# Mutating a minibinder against ribosomal protein uS8

The target is uS8, an RNA-binding protein of the small ribosomal subunit.

Target sequence: MSMQDPIADMLTRIRNGQAANKVAVTMPSSKLKVAIANVLKEEGYIEDFKIEGDTKPVLELELKYFQGKAVVESIQRISRPGLRIYKRKDELPKVMAGLGIAVISTSKGVMTDRAARQAGLGGEIICYVA

The starting design is a helical minibinder of 90 residues: PSEEEVAEHLAELEAELRGQMEKLKEEYGEEEAKEILFERIMERLLERFPELKEDDELFDKIVELAIRLMGRKYGIEPEKVERIARRLRQ

This is the structural model for those sequences.
Amino acid sequence: MSMQDPIADMLTRIRNGQAANKVAVTMPSSKLKVAIANVLKEEGYIEDFKIEGDTKPVLELELKYFQGKAVVESIQRISRPGLRIYKRKDELPKVMAGLGIAVISTSKGVMTDRAARQAGLGGEIICYVA
Amino acid sequence: PSEEEVAEHLAELEAELRGQMEKLKEEYGEEEAKEILFERIMERLLERFPELKEDDELFDKIVELAIRLMGRKYGIEPEKVERIARRLRQ
Repeated sequence: MSMQDPIADMLTRIRNGQAANKVAVTMPSSKLKVAIANVLKEEGYIEDFKIEGDTKPVLELELKYFQGKAVVESIQRISRPGLRIYKRKDELPKVMAGLGIAVISTSKGVMTDRAARQAGLGGEIICYVA
Repeated sequence: PSEEEVAEHLAELEAELRGQMEKLKEEYGEEEAKEILFERIMERLLERFPELKEDDELFDKIVELAIRLMGRKYGIEPEKVERIARRLRQ
């Protein structure tokens, strides 16, 4: 089911994990998932992440709560297999006037919409987080 | 100025100034560093939008957004964010 879109599966695990007040969620690791996790950590949406295992590595995301509430209020898959969404640097969306983020896959790596704009790069819109 | 315009600048200021955080932690410790960073962000915001000193409704809305941003990024308690913002508003 989610194997058609492993990123949508990742985002769903985060959403469900927070709703259940879990400390952490796990999933099969991939380079793209790790890159997304790094952006989420840098922007303060998760506490941390780590990768364990050699042959079939597992990505663990430590979920973040502030004053008893989940820090991620919404997380939404945008580009999907079968309907990819690409935007130029001048078309990159803003989420909540810049207080949220769009996670962009660019030729220089996965980064926020703000970082992509500053680097003069467009790319694929992975997800919105607020 | 609109709420959206001020919110956008608040986000820009945090992004611009976040690089100071490691040096501030080294000099003042983690808790004080967070407060100093927010003070600098808020000082710059009030300089850019002096209307915030006179428009209570807009100011209150921006403080709500700052609480959300600073809590997410740095874990600063809402009461501290509000206290700092109101002190600097004077």

Much of the site lies in loops. One target loop presents K94, M96, A97, G98 and L99, with R114 on a helix nearby. The site continues across the target's acidic E42 and E43, their neighbours G44 and Y45, and a second loop bearing K64, F66, Q67 and V71. The binder faces this surface mainly with helices 1 and 4.

All structures and outcomes here are computed, by comparing predicted interfaces, and none is measured. Each variant adds one mutation to the best design so far, called the incumbent.

## 1. A15→K

Binder A15, on helix 1, rests against target R114. Predicted binding by the A15→K variant falls far behind that of the incumbent.

The lysine still touches R114 and forms a salt bridge with target E43, while binder A11 loses contact with target G98. A long cationic side chain beside an arginine may cost more than the bridge repays. Alanine stays.

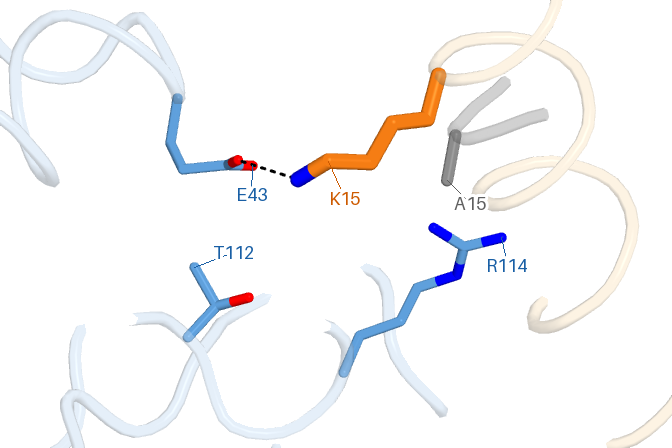
A15→K, with the old side chain in gray, the new one in orange, and target E43, T112 and R114 in blue. Only one of the repeated predictions is pictured each time, with dashes for its possible hydrogen bonds; only those that persist from model to model count as bonds in the text.

## 2. L10→H

Binder L10, also on helix 1, only grazes target L99. Introduced into the binder, L10→H lowers the predicted affinity and is set aside.

Histidine finds no lasting contact with the target, although binder E4 now meets target A97. The contacts explain little; perhaps leucine better supports the helix and its hydrophobic packing.

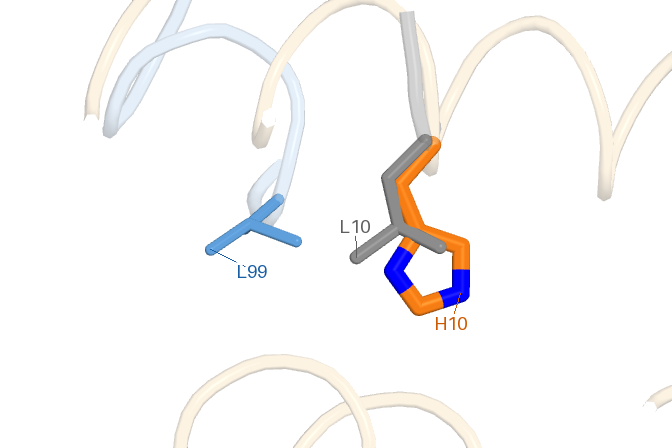
L10→H, shown with target L99.

## 3. A11→Q

The methyl group of binder A11, on helix 1, lies against target G98 and L99. As a result of A11→Q, modelled affinity toward the target declines.

Glutamine hydrogen-bonds to the G98 backbone and still meets L99, but binder A15 parts from target R114. The larger side chain may push the helix off its seat, outweighing the added hydrogen bond. The incumbent stands.

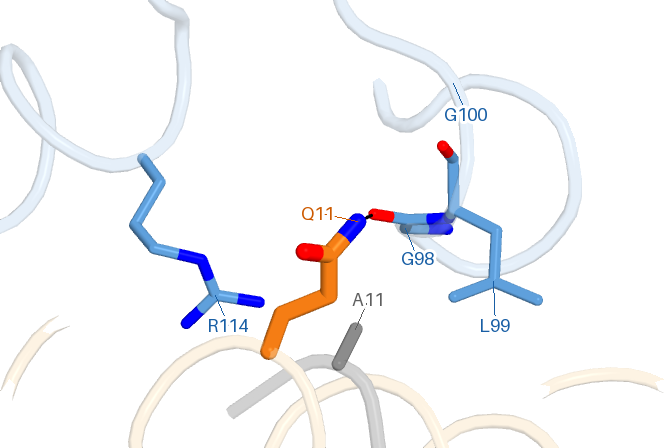
A11→Q beside target G98, L99, G100 and R114.

## 4. E4→V

Near the start of helix 1, binder E4 brushes target A97. Computed binding by the E4→V variant resembles that of the incumbent.

Valine touches A97 just as lightly, suggesting that neither charge nor hydrophobicity counts for much at this edge. The mutation is not kept.

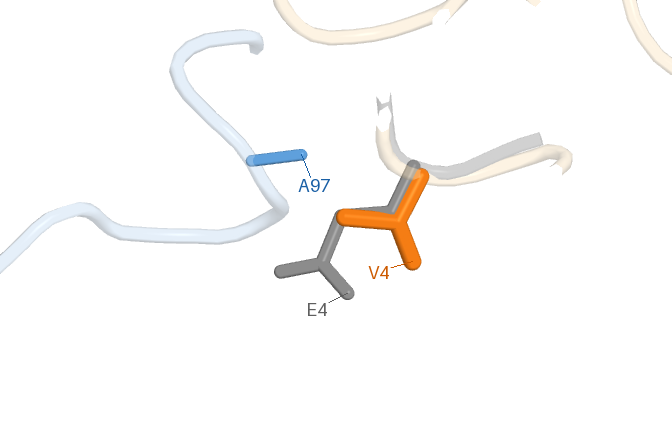
E4→V near target A97.

## 5. E8→D

Binder E8, on helix 1, lies along target K94 and forms a salt bridge with it. Once introduced, E8→D improves the predicted affinity, and the variant becomes the incumbent.

Aspartate, one methylene shorter, bridges to both K94 and R114 of the target. Binder E4 and A7 gain contact with target A97 and L99, respectively, while binder A11 and A15 leave target G98 and R114. The shorter acid probably holds its charge where both basic residues can share it.

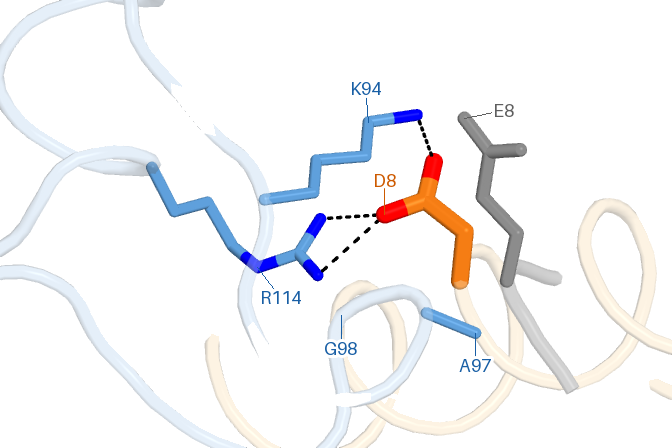
E8→D among target K94, A97, G98 and R114.

## 6. R68→K

On helix 4, binder R68 pairs with target E73 in a salt bridge and leans on target M96. With R68→K, predicted affinity is neither gained nor lost.

Lysine holds neither contact, so these interactions may contribute little overall, as is common for exposed salt bridges. Arginine is retained.

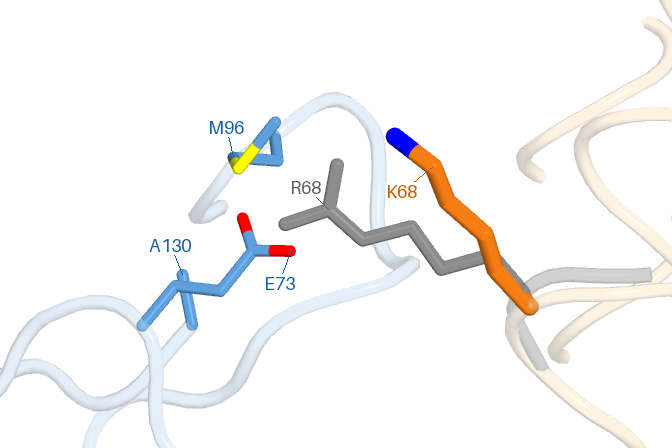
R68→K with target E73, M96 and A130.

## 7. R18→L

Binder R18 reaches from helix 1 to form a salt bridge with target E43. Modelled binding by the R18→L variant trails that of the incumbent.

Leucine, shorter and uncharged, has no stable partner on the target. The missing charge pair is the likely cause, which suggests that this bridge matters more than that of binder R68. R18 stays.

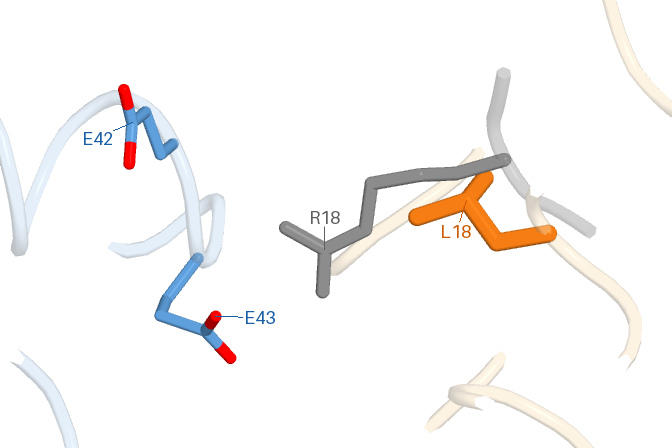
R18→L, shown with target E42 and E43.

## 8. I76→M

Binder I76 sits in the loop after helix 4, in marginal contact with target F66. Placed in the binder, I76→M leaves the computed affinity about where it was.

Methionine also only skims F66, so exchanging these hydrophobic residues seems to offer the target nothing new. The incumbent is unchanged.

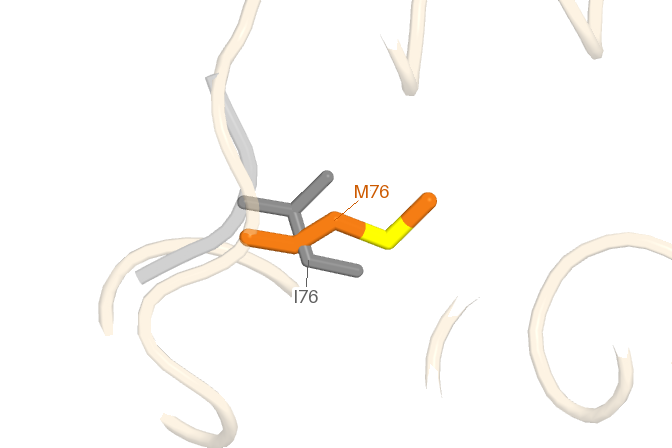
I76→M, with no target residue near enough to be drawn.

## 9. G19→K

Binder G19, on helix 1, makes no consistent contact with the target. Following G19→K, expected affinity holds roughly level.

Lysine finds no partner either. It generally suits a helix better than glycine, but no such benefit shows here, and the mutation is dropped.

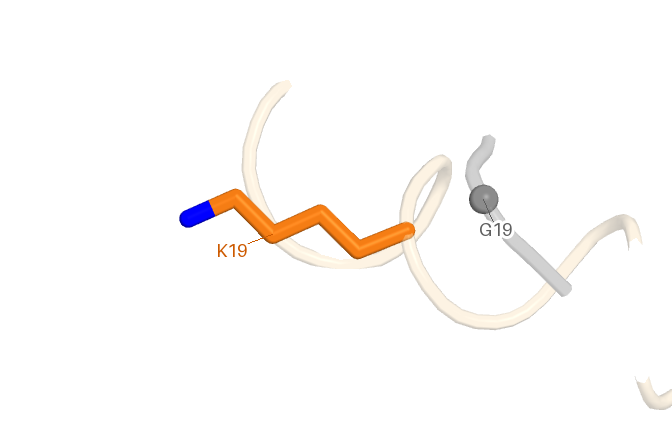
G19→K, with no target residue within drawing range.

## 10. A7→I

In the incumbent, binder A7 on helix 1 touches target L99. Predicted binding by the A7→I variant surpasses that of the incumbent, so I7 is carried forward with D8.

Isoleucine settles against target A97 in place of L99. Its larger, branched side chain plausibly covers more of this nonpolar loop than a methyl group can.

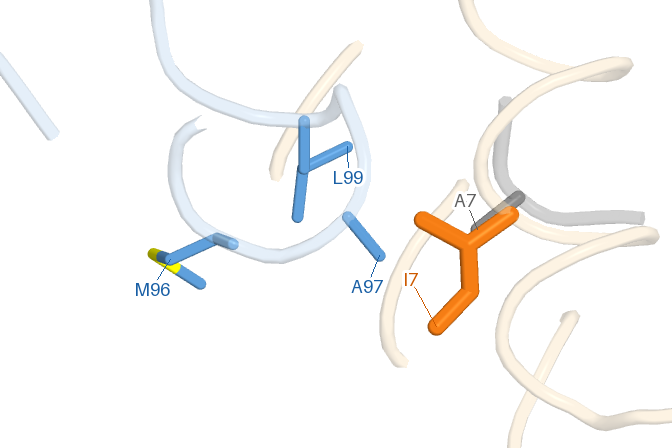
A7→I beside target M96, A97 and L99.

## 11. L69→K

Binder L69, on helix 4, makes a hydrophobic contact with target L99. Introducing L69→K compromises the predicted affinity.

Lysine still lies against L99, and helix 1 gains some contact with that target loop. However, binder R72 loses target G44, and binder K73 gives up its salt bridge to target E43 while gaining a backbone hydrogen bond to target K64. Charge beside a nonpolar patch, or the disturbance of these neighbours, may be responsible. Leucine remains.

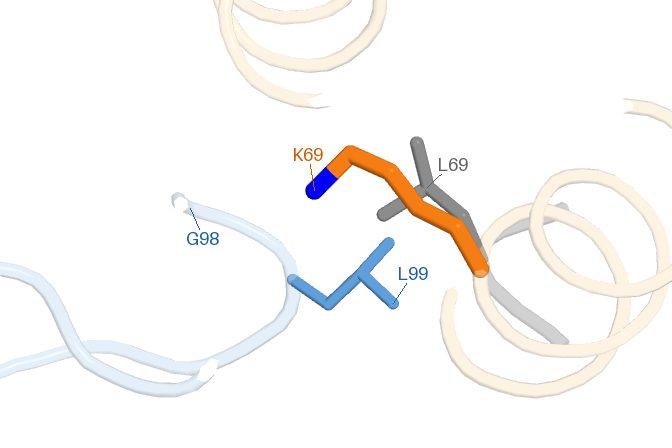
L69→K next to target G98 and L99.

## 12. L65→A

One turn earlier on helix 4, binder L65 also rests on target L99. As a result of L65→A, modelled affinity rises, and this variant takes over as incumbent.

Alanine maintains the contact. Binder I7 now reaches L99 as well, while binder L69 loses touch with it. Trimming the side chain may let the target leucine settle more comfortably between helices 1 and 4.

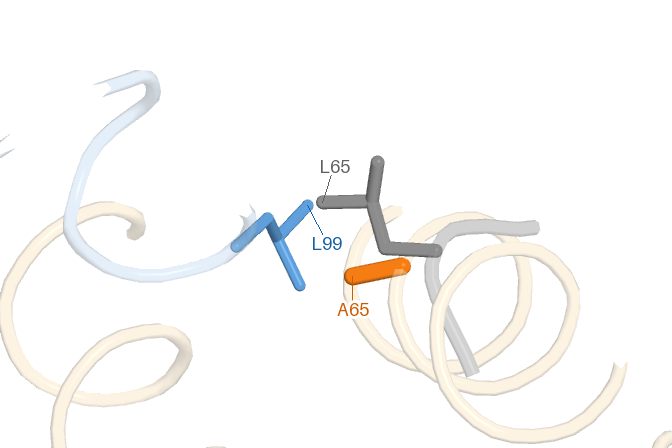
L65→A, shown with target L99.

## 13. E12→Y

Binder E12, on helix 1, has only glancing contact with target R114. Expected binding by the E12→Y variant is comparable to that of the incumbent.

Tyrosine brushes target R114 and Q118. An aromatic ring can stack on arginine, but this one appears too peripheral to profit. Glutamate is kept.

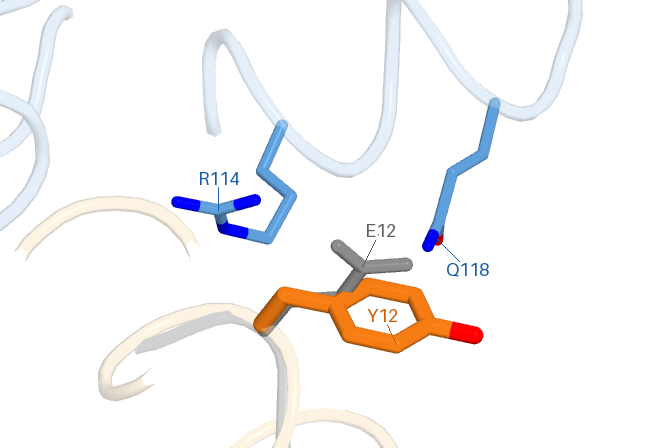
E12→Y near target R114 and Q118.

## 14. R72→E

From helix 4, binder R72 hydrogen-bonds to target Y45 and the backbones of target E43 and L99. It also forms a salt bridge with E43 and nestles against target G44, Y45 and V71, while its own backbone bonds to target K64. Introduced into the binder, R72→E sharply reduces the predicted affinity.

Glutamate preserves only the K64 bond and the V71 contact, and binder P78 comes away from target F66. An acid cannot replace arginine's hydrogen-bond donors and is probably repelled by E43. New hydrogen bonds from binder R18 and K73 apparently fail to compensate, and R72 stays.

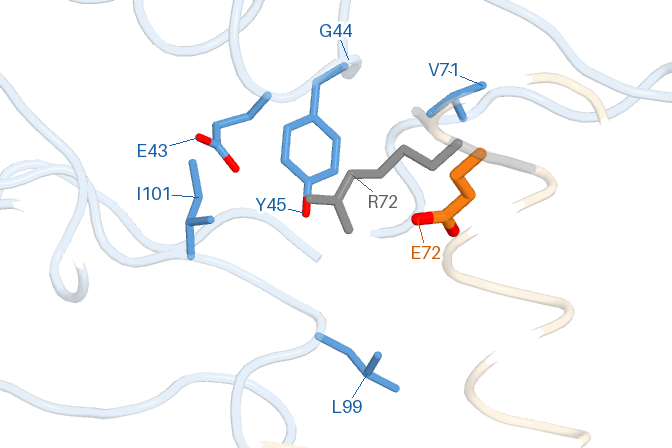
R72→E among target E43, G44, Y45, V71, L99 and I101.

## 15. E77→F

Binder E77, in the loop before helix 5, lightly touches target F66 and Q67. With E77→F, computed affinity shows no clear gain or loss.

Phenylalanine lies against F66, but binder P78 loses its contact with that ring. One contact seems simply to replace another, and the mutation is not adopted.

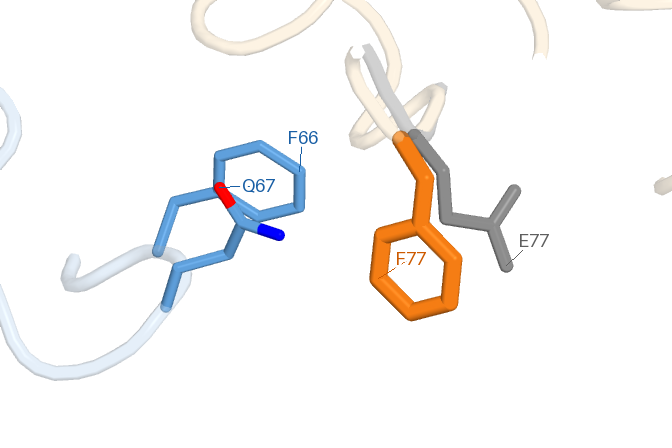
E77→F beside target F66 and Q67.

## 16. D8→E

Binder D8 now forms salt bridges with target K94 and R114, and its backbone hydrogen-bonds to R114 and the backbone of target A97. D8→E restores the starting residue, this time alongside I7 and A65. Predicted binding by this variant falls short of the incumbent's.

Glutamate keeps the K94 bridge and touches A97, but the R114 bridge and the backbone bonds disappear. Binder R72 also loses its salt bridge to target E43. As in variant 5, the charge is unchanged, pointing to side-chain length as the cause. Aspartate remains.

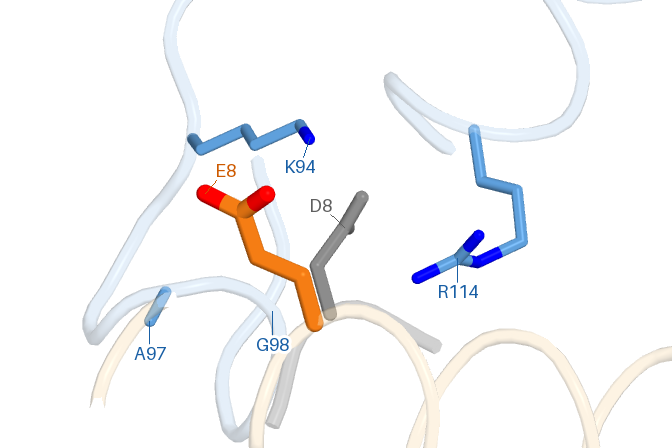
D8→E with target K94, A97, G98 and R114.

## 17. G71→A

Binder G71, on helix 4, scarcely reaches target F66. In the binder, G71→A gives a modelled affinity that is essentially conserved.

The added methyl group meets F66, while binder P78 loses contact with target Q67. These changes may cancel, and glycine is retained.

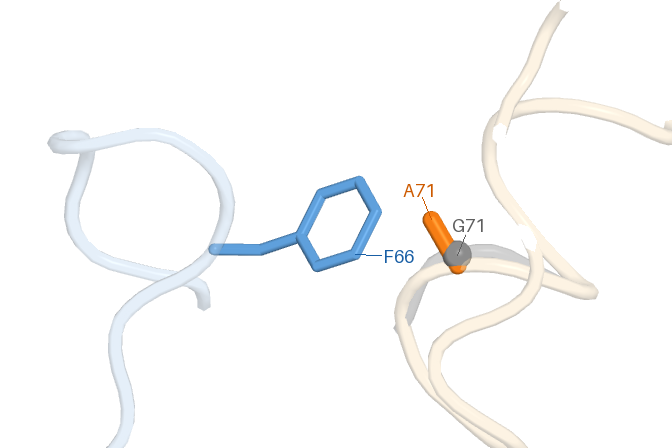
G71→A near target F66.

## The final design and what the target favors

The best design carries A7→I, E8→D and L65→A. Its interface is modelled with confidence, and its predicted binding is far better than that of the starting design.

Final sequence: PSEEEVIDHLAELEAELRGQMEKLKEEYGEEEAKEILFERIMERLLERFPELKEDDELFDKIVEAAIRLMGRKYGIEPEKVERIARRLRQ

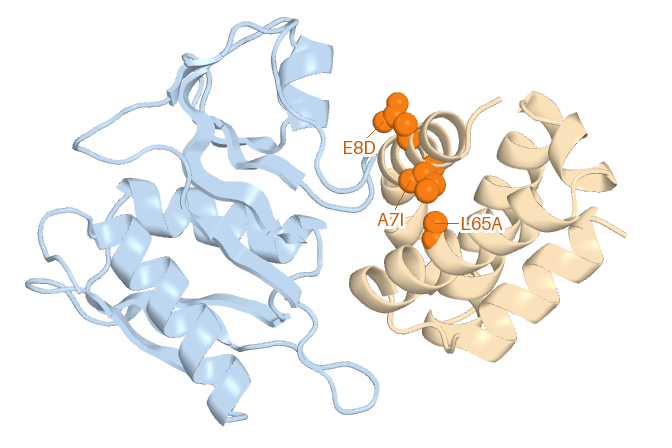
The final complex, with the target in pale blue, the binder in pale orange, and the side chains from A7→I, E8→D and L65→A as orange spheres.

At the acidic patch around target E43, the predictions favor basic side chains. Binder R72 appears central, combining a salt bridge, packing and hydrogen bonds to the target backbone, and R18 supports it. Binder K73 also pairs with E43, and binder P78 covers target F66 and Q67, though neither is tested by mutation.

At the loop around target A97 and L99, they favor nonpolar residues of matched size: isoleucine at binder position 7, alanine at 11 and 65, and leucine kept at 10 and 69. Between target K94 and R114, they prefer the short acid aspartate at binder position 8.

The predictions argue most strongly against an acid at binder position 72 or lysine at 15. They also disfavor histidine at 10, glutamine at 11, leucine at 18 and lysine at 69. The substitutions tried at binder positions 4, 12, 19, 68, 71, 76 and 77 make little difference. An added contact alone does not ensure better predicted binding; the favored side chains appear to match their surroundings in both length and chemistry.